The target was a DUF4296 domain-containing protein from Phaeodactylibacter sp.

Target sequence: MHKWFLGFFVLLFLTIAACKPRPARLPIEEKQLISVLIDVHVAEAAVQGLRGHTKDSIINLYYEQICQIHGLERATFESAMESLREDPVRLEKLYNEVMKEMERREAAQE

Starting nanobody, numbered sequentially: QVQLQESGGGLVQSGGSLRLSCAASRNIIRSAAFGWYRQAPGNQRELVASIFIDGDTRYVDSVKGRFTISRDIAENTVYLQMNSLNPEDTAVYYCKGLRLEGYSLVKYWGKGTQVTVSS

Predicted starting complex, target first:
Amino acid sequence: MHKWFLGFFVLLFLTIAACKPRPARLPIEEKQLISVLIDVHVAEAAVQGLRGHTKDSIINLYYEQICQIHGLERATFESAMESLREDPVRLEKLYNEVMKEMERREAAQE
Amino acid sequence: QVQLQESGGGLVQSGGSLRLSCAASRNIIRSAAFGWYRQAPGNQRELVASIFIDGDTRYVDSVKGRFTISRDIAENTVYLQMNSLNPEDTAVYYCKGLRLEGYSLVKYWGKGTQVTVSS
């Protein structure tokens, strides 16, 4: 009797704890994602003068190259970008770190 | 689009102070990073100080302890307080804004303001 009651409460608490809200994880580690986003920024800037399906074709080639360089599956990259697109507060915080890293790299090259 | 306008430059004696202002044409100070750059004749443009979206600041070694970057979000303005000026600080000073638009960081440059430090 006593052991069954304790087992029931422990199971109930485990299910409640498993349902507690947690911050969503991005499918790419943050340090790597910062490097990926620096490359995305460069690619986006490189296509700004293009339009229509030519722009779409070239940016898509750059994204494939970014995935190859970073050892990422394309689906993982797309999932991360979609998650950021849907969370502008997270995107802004992450790009603040991107800006800091870009400045650090520029200073190291001087 | 976004325009940056520097002011507060001029002629000052060595050891003096100046405060540069960078007014933005749109309400972007809260959501953009800013930097002050300078260019002396015959030199490349160099970073002097930065302020990031989270308010963190950075300085090059040559100005640490003498210069302070700050912002006033309500006035839509970024500042550079320059103390203990010396002739090597003589340059055109530029304000740069960096704003996230989509996944791209868009750069905005001011027209520059001349700072001249006499010995």

All structures and binding changes were computed rather than measured, the changes reflecting how a structure prediction model scored each variant's interface.

## Design 1

The mutations D56->E in CDR2 and S104->L in CDR3 gave a better predicted binder, which became the incumbent. Position 56 kept its salt bridge to target K100. Serine 104 had only grazed the target, whereas leucine packed against its E44, A45 and Q48. Binder Y103 also gained contact with target V40 and E44, although binder D54 lost a backbone hydrogen bond. The added packing probably helped, but neither mutation was tested alone.

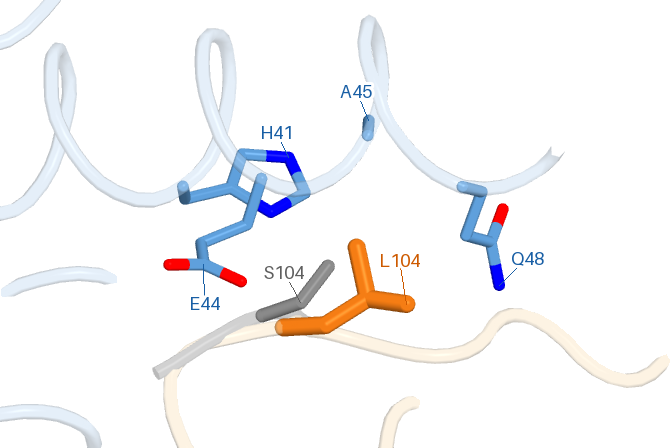
S104->L near target H41, E44, A45 and Q48, with the old side chain gray, the new one orange and target residues blue. In every panel, a dashed line is a polar contact in that particular model; a bond that most other predictions lack is treated as absent in the text.

## Design 2

Combining D54->I in CDR2 with L105->F in CDR3 was predicted to destabilize the complex greatly. No reliable pose emerged. In the incumbent, D54 made a hydrogen bond to target N96 and a salt bridge to K100, neither possible for an isoleucine side chain. Binder L105 lay against target H41, Y95, M99 and M102, where a rigid ring might fit poorly. Either mutation could have been responsible.

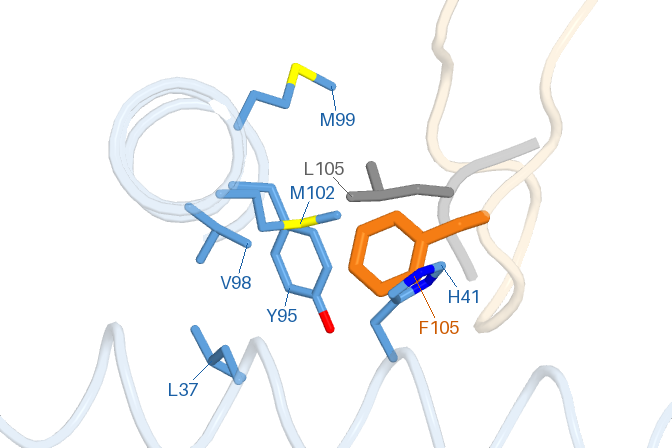
L105->F, laid onto the incumbent's pose, among target L37, H41, Y95, V98, M99 and M102.

## Design 3

With F52->L in CDR2, the nanobody was expected to be a much weaker binder. The model could not place it with confidence. The phenylalanine had rested on target M99 and K100, and leucine, though also hydrophobic, probably could not replace that broad, flat surface.

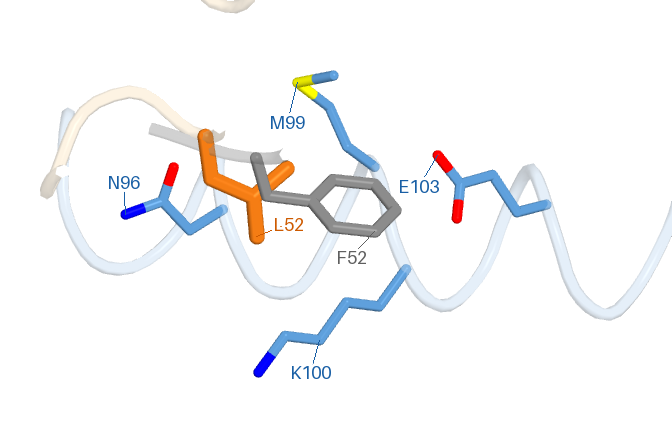
F52->L near target N96, M99, K100 and E103.

## Design 4

The pair D54->E and L105->F was far inferior by the score. Again the pose was uncertain. Glutamate preserved the charge that had paired with target K100, so suspicion fell on the phenylalanine shared with design 2. However, the longer acid might also have disrupted the hydrogen bond to target N96.

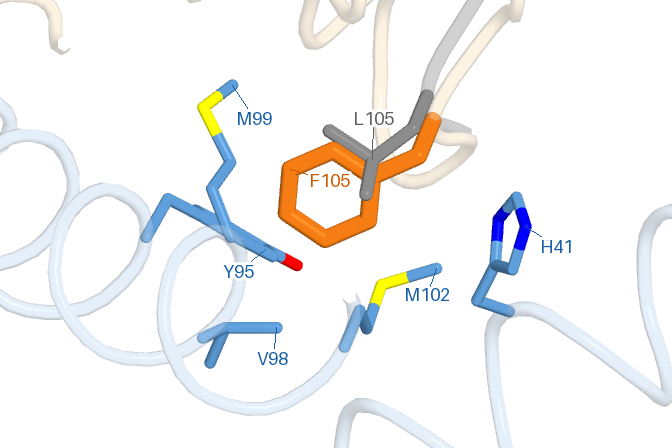
L105->F near target H41, Y95, V98, M99 and M102.

## Design 5

On its own, D54->R made a poorer predicted binder. The nanobody adopted a different pose, with the arginine against target E86 instead of N96 and K100. Aspartate had sat near the like-charged target E97, but its pairing with K100 apparently outweighed that cost.

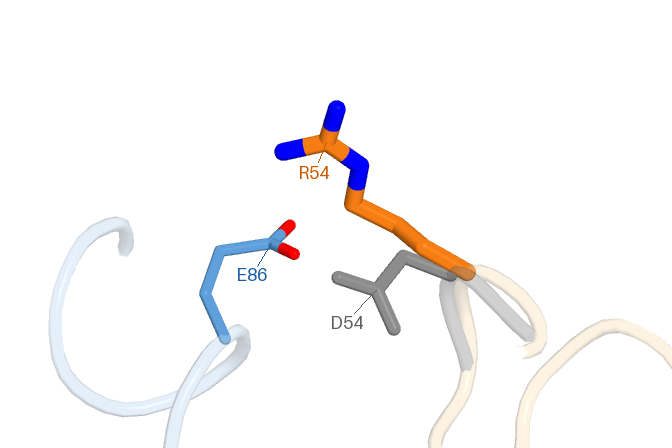
D54->R near target E86, with the earlier binder laid onto the new pose.

## Design 6

The CDR2 mutation S50->E was predicted to destabilize the complex severely. Serine had formed a hydrogen bond with target E103. Glutamate instead pressed a second negative charge against it, and binder framework residue L47 lost its contact with E103. Repulsion between the acids was the likely cause.

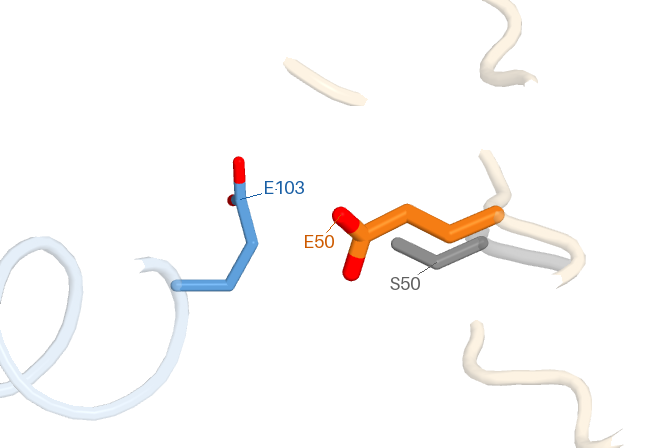
S50->E beside target E103.

## Design 7

Together, I53->L in CDR2 and L104->T in CDR3 were inferior to the incumbent by the score. Leucine 53 reproduced the isoleucine's contacts with target E92, N96 and M99. The shorter threonine 104 kept target E44 but no longer reached A45 or Q48, and binder Y103 lost target L91. Reduced CDR3 packing was the likelier explanation, although the mutations were not separated.

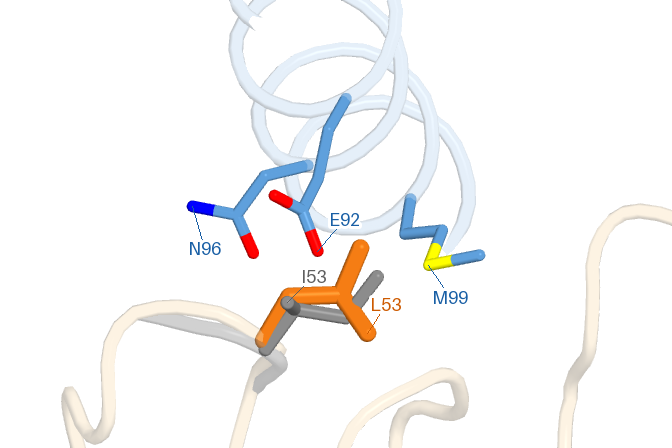
I53->L near target E92, N96 and M99.

## Design 8

The design carrying S31->G in CDR1 and Y103->F in CDR3 was expected to be a stronger binder, and it became the incumbent. Position 31 only brushed target E92 before and after. Removing the tyrosine hydroxyl sacrificed a hydrogen bond to the backbone of target M81, but the ring added target L37, L84, R85 and Y95 to its packing against V40, E44, M81 and L91. Binder D54 also regained its backbone hydrogen bond to target N96. A nonpolar ring plausibly settled better into this largely hydrophobic pocket, though the glycine may have contributed.

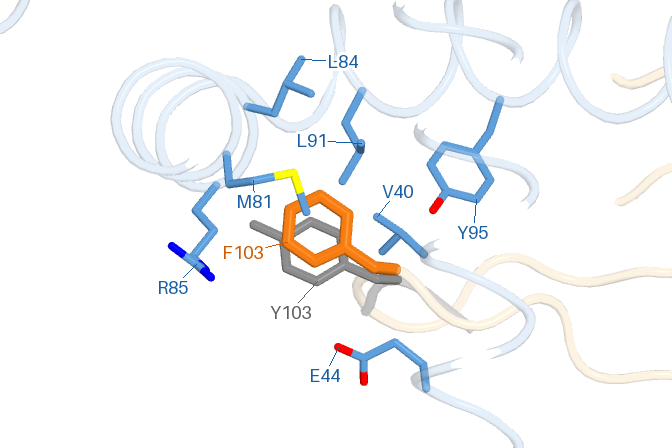
Y103->F among target V40, E44, M81, L84, R85, L91 and Y95.

## Design 9

L100->N in CDR3 was predicted to stabilize the complex and was carried forward in the new incumbent. Leucine had packed against target L91 and Y95, while asparagine retained only Y95. The contacts did not explain the gain.

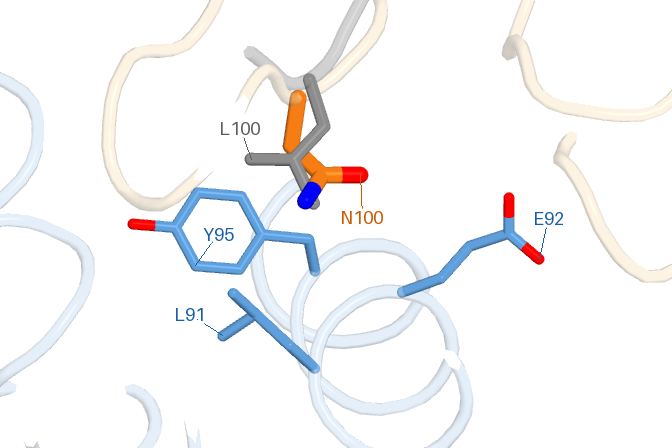
L100->N near target L91, E92 and Y95.

## Design 10

Introducing F52->P and F103->L produced a much poorer predicted binder. It had no dependable pose. Both aromatic anchors were gone, one from target M99, K100 and E103 and the other from the pocket around target M81 and L91. Proline could also have distorted CDR2, so the loss could not be assigned to one mutation.

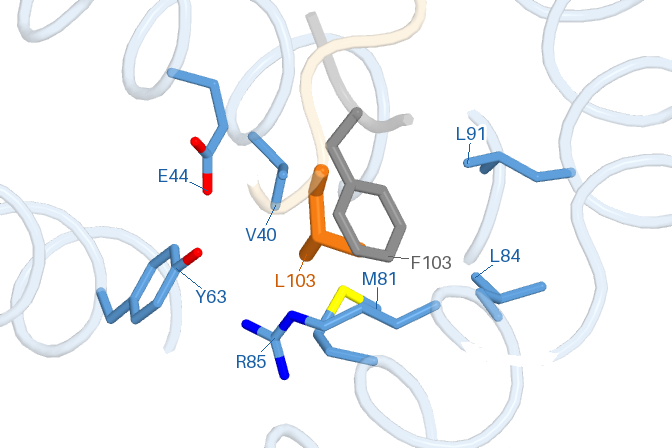
F103->L near target V40, E44, Y63, M81, L84, R85 and L91.

## Design 11

F103->V alone was far inferior by the score. Valine kept the backbone hydrogen bond to target Y95 but lost all the ring's packing. Binder L104 also lost target A45, and binder L105 lost target M99. Filling the pocket therefore seemed to support the neighboring CDR3 contacts as well.

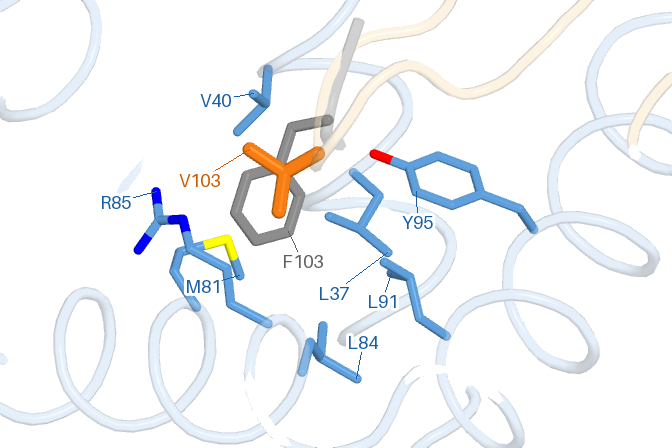
F103->V near target L37, V40, M81, L84, R85, L91 and Y95.

## Design 12

The mutation E56->Q left predicted binding essentially unchanged, and the incumbent was retained. Glutamine still packed against target K100 and replaced the salt bridge with a hydrogen bond. A neutral polar partner appeared sufficient here, perhaps because binder D54 already paired with that lysine.

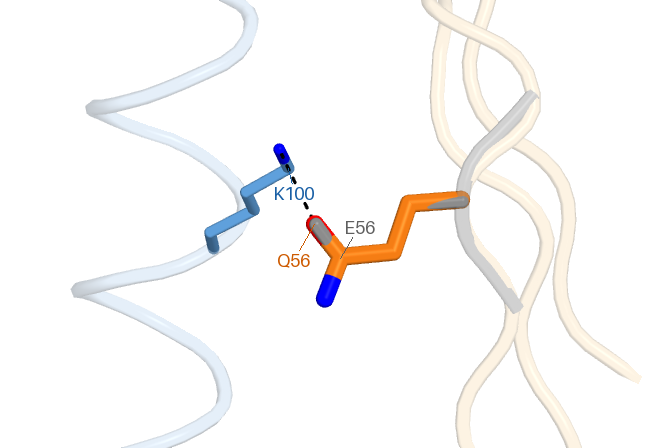
E56->Q beside target K100.

## Design 13

With R58->Y in CDR2 and G102->F in CDR3, the design was expected to be a weaker binder. Arginine had made a salt bridge to target E103 and a hydrogen bond to the backbone of K100, whereas tyrosine only skimmed target E103 and A107. Phenylalanine 102 gained packing on target L91, but binder F103 lost target E44. The missing arginine interactions may have outweighed the new contact, though neither mutation was isolated.

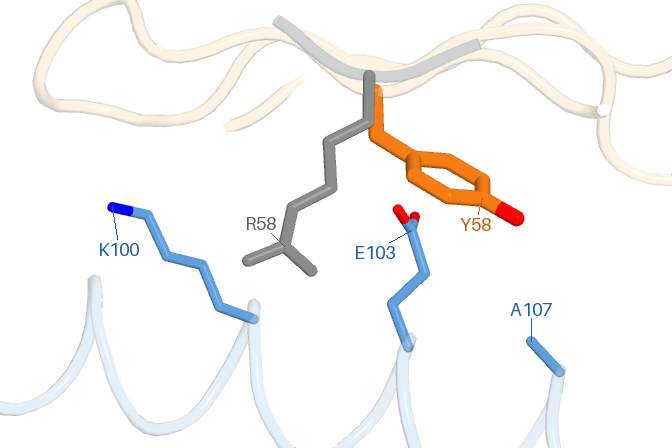
R58->Y near target K100, E103 and A107.

## Design 14

I53->H was predicted to destabilize the complex substantially. No trustworthy pose was found. Isoleucine had packed against target E92, N96 and M99, with its backbone hydrogen-bonded to N96. A wider, polar ring may have been hard to accommodate so close to the target helix.

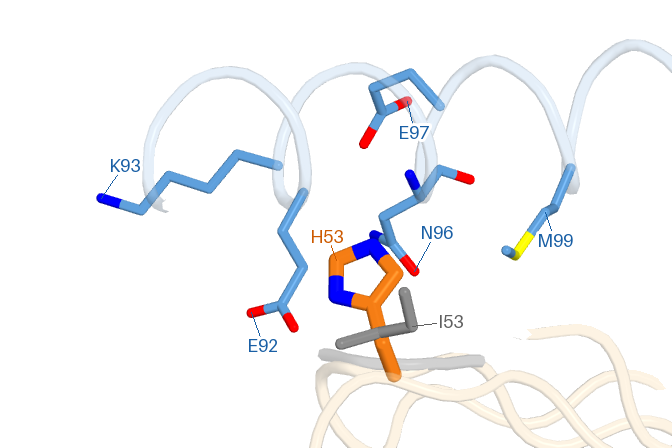
I53->H, laid onto the incumbent's pose, near target E92, K93, N96, E97 and M99.

## Design 15

The double mutation D54->N and E56->Q gave a far poorer predicted binder. Its placement was uncertain. Both acids that had paired with target K100 were now neutral. Since E56->Q alone was tolerated, the result suggested that the lysine needed at least one acidic partner, or that aspartate 54 itself was essential.

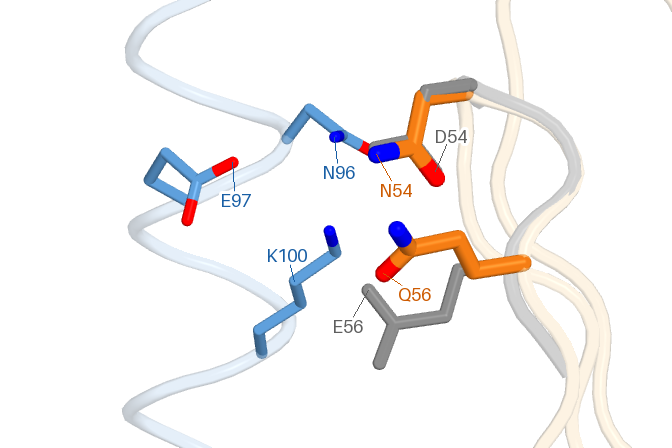
D54->N and E56->Q, laid onto the incumbent's pose, near target N96, E97 and K100.

## Design 16

I53->V was about level with the incumbent by the score and was not adopted. Valine kept the packing and backbone hydrogen bond with target N96 but gave up E92 and M99, while binder D54 lost its backbone hydrogen bond to N96. Those contacts apparently mattered little, and a smaller aliphatic side chain sufficed.

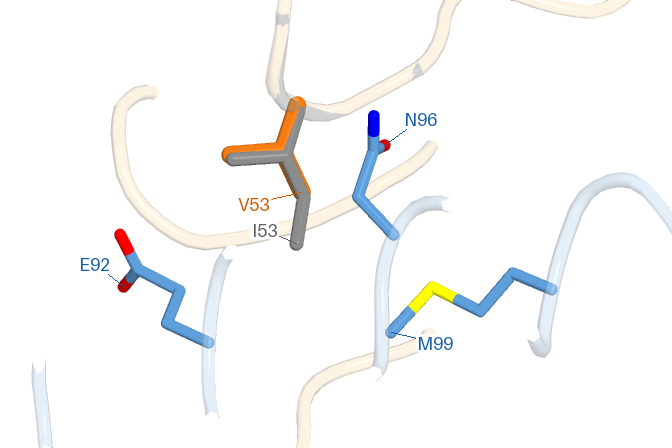
I53->V near target E92, N96 and M99.

## Design 17

After F103->P, the nanobody was expected to be a far weaker binder. Proline packed only against target E44 and, lacking an amide hydrogen, could not donate a backbone hydrogen bond; the one to target Y95 disappeared. Binder L105 lost target M99, and binder R58 lost its hydrogen bond to target K100. A new contact between binder A33 and target M99 seemingly could not compensate for the vacated pocket.

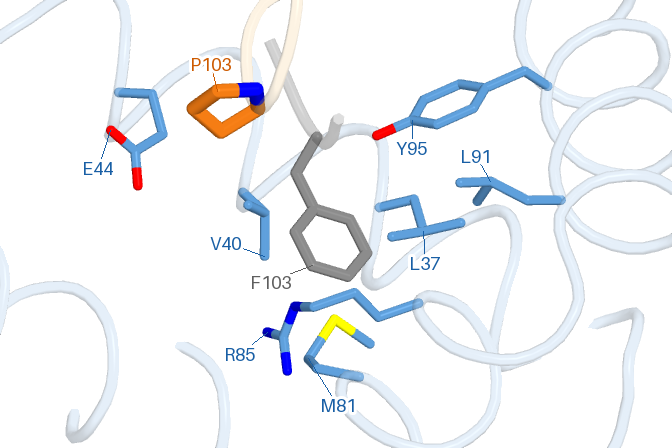
F103->P near target L37, V40, E44, M81, R85, L91 and Y95.

## Design 18

The CDR3 mutations L98->N and L105->E were predicted to destabilize the complex markedly. Asparagine 98 scarcely reached target M99, which leucine had packed against. Glutamate 105 made a hydrogen bond to target H41 but lost Y95, M99 and M102, and binder L104 lost target A45. Polar side chains probably suited this hydrophobic patch poorly, although their separate effects were unknown.

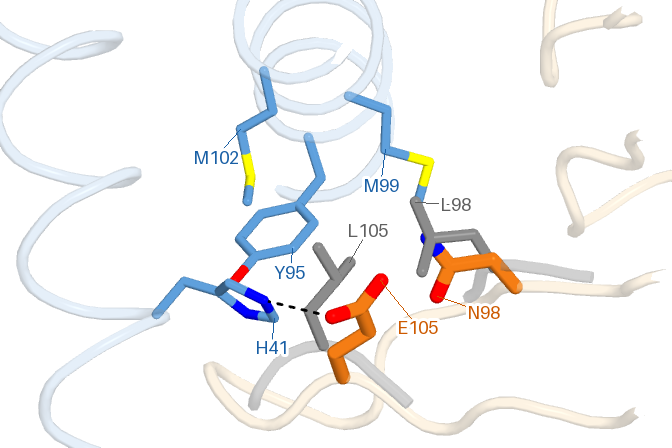
L105->E and L98->N near target H41, Y95, M99 and M102.

## What the predictions favored

Design 9 was the best overall, a far better predicted binder than the start, with a confidently modelled interface. It carried S31->G, D56->E, L100->N, Y103->F and S104->L.

Final sequence: QVQLQESGGGLVQSGGSLRLSCAASRNIIRGAAFGWYRQAPGNQRELVASIFIDGETRYVDSVKGRFTISRDIAENTVYLQMNSLNPEDTAVYYCKGLRNEGFLLVKYWGKGTQVTVSS

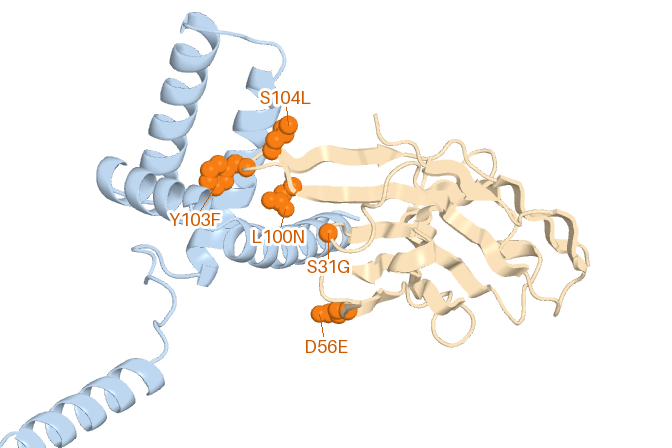
The final complex, with the target pale blue, the binder pale orange and side chains differing from the start as orange spheres.

In CDR3, the predictions favored phenylalanine at binder position 103, filling the pocket lined by target L37, V40, M81, L84, L91 and Y95. Leucines at binder positions 98, 104 and 105 extended the packing across the target helices, though the evidence for each came from paired mutations. Asparagine was preferred to leucine at binder position 100, for no evident reason.

In CDR2, they favored an aromatic ring at 52 against target M99, isoleucine or valine at 53, and aspartate at 54 facing target N96 and K100. Position 56 accepted glutamate or glutamine. Target E103 appeared best served by a small hydrogen-bonding residue at binder position 50 and, less certainly, arginine at 58.

The changes to avoid were shrinking either aromatic anchor, placing an acid beside target E103, putting histidine at binder position 53, and removing the negative charges around target K100. Every design that replaced binder D54 or L105 was also a poorer predicted binder.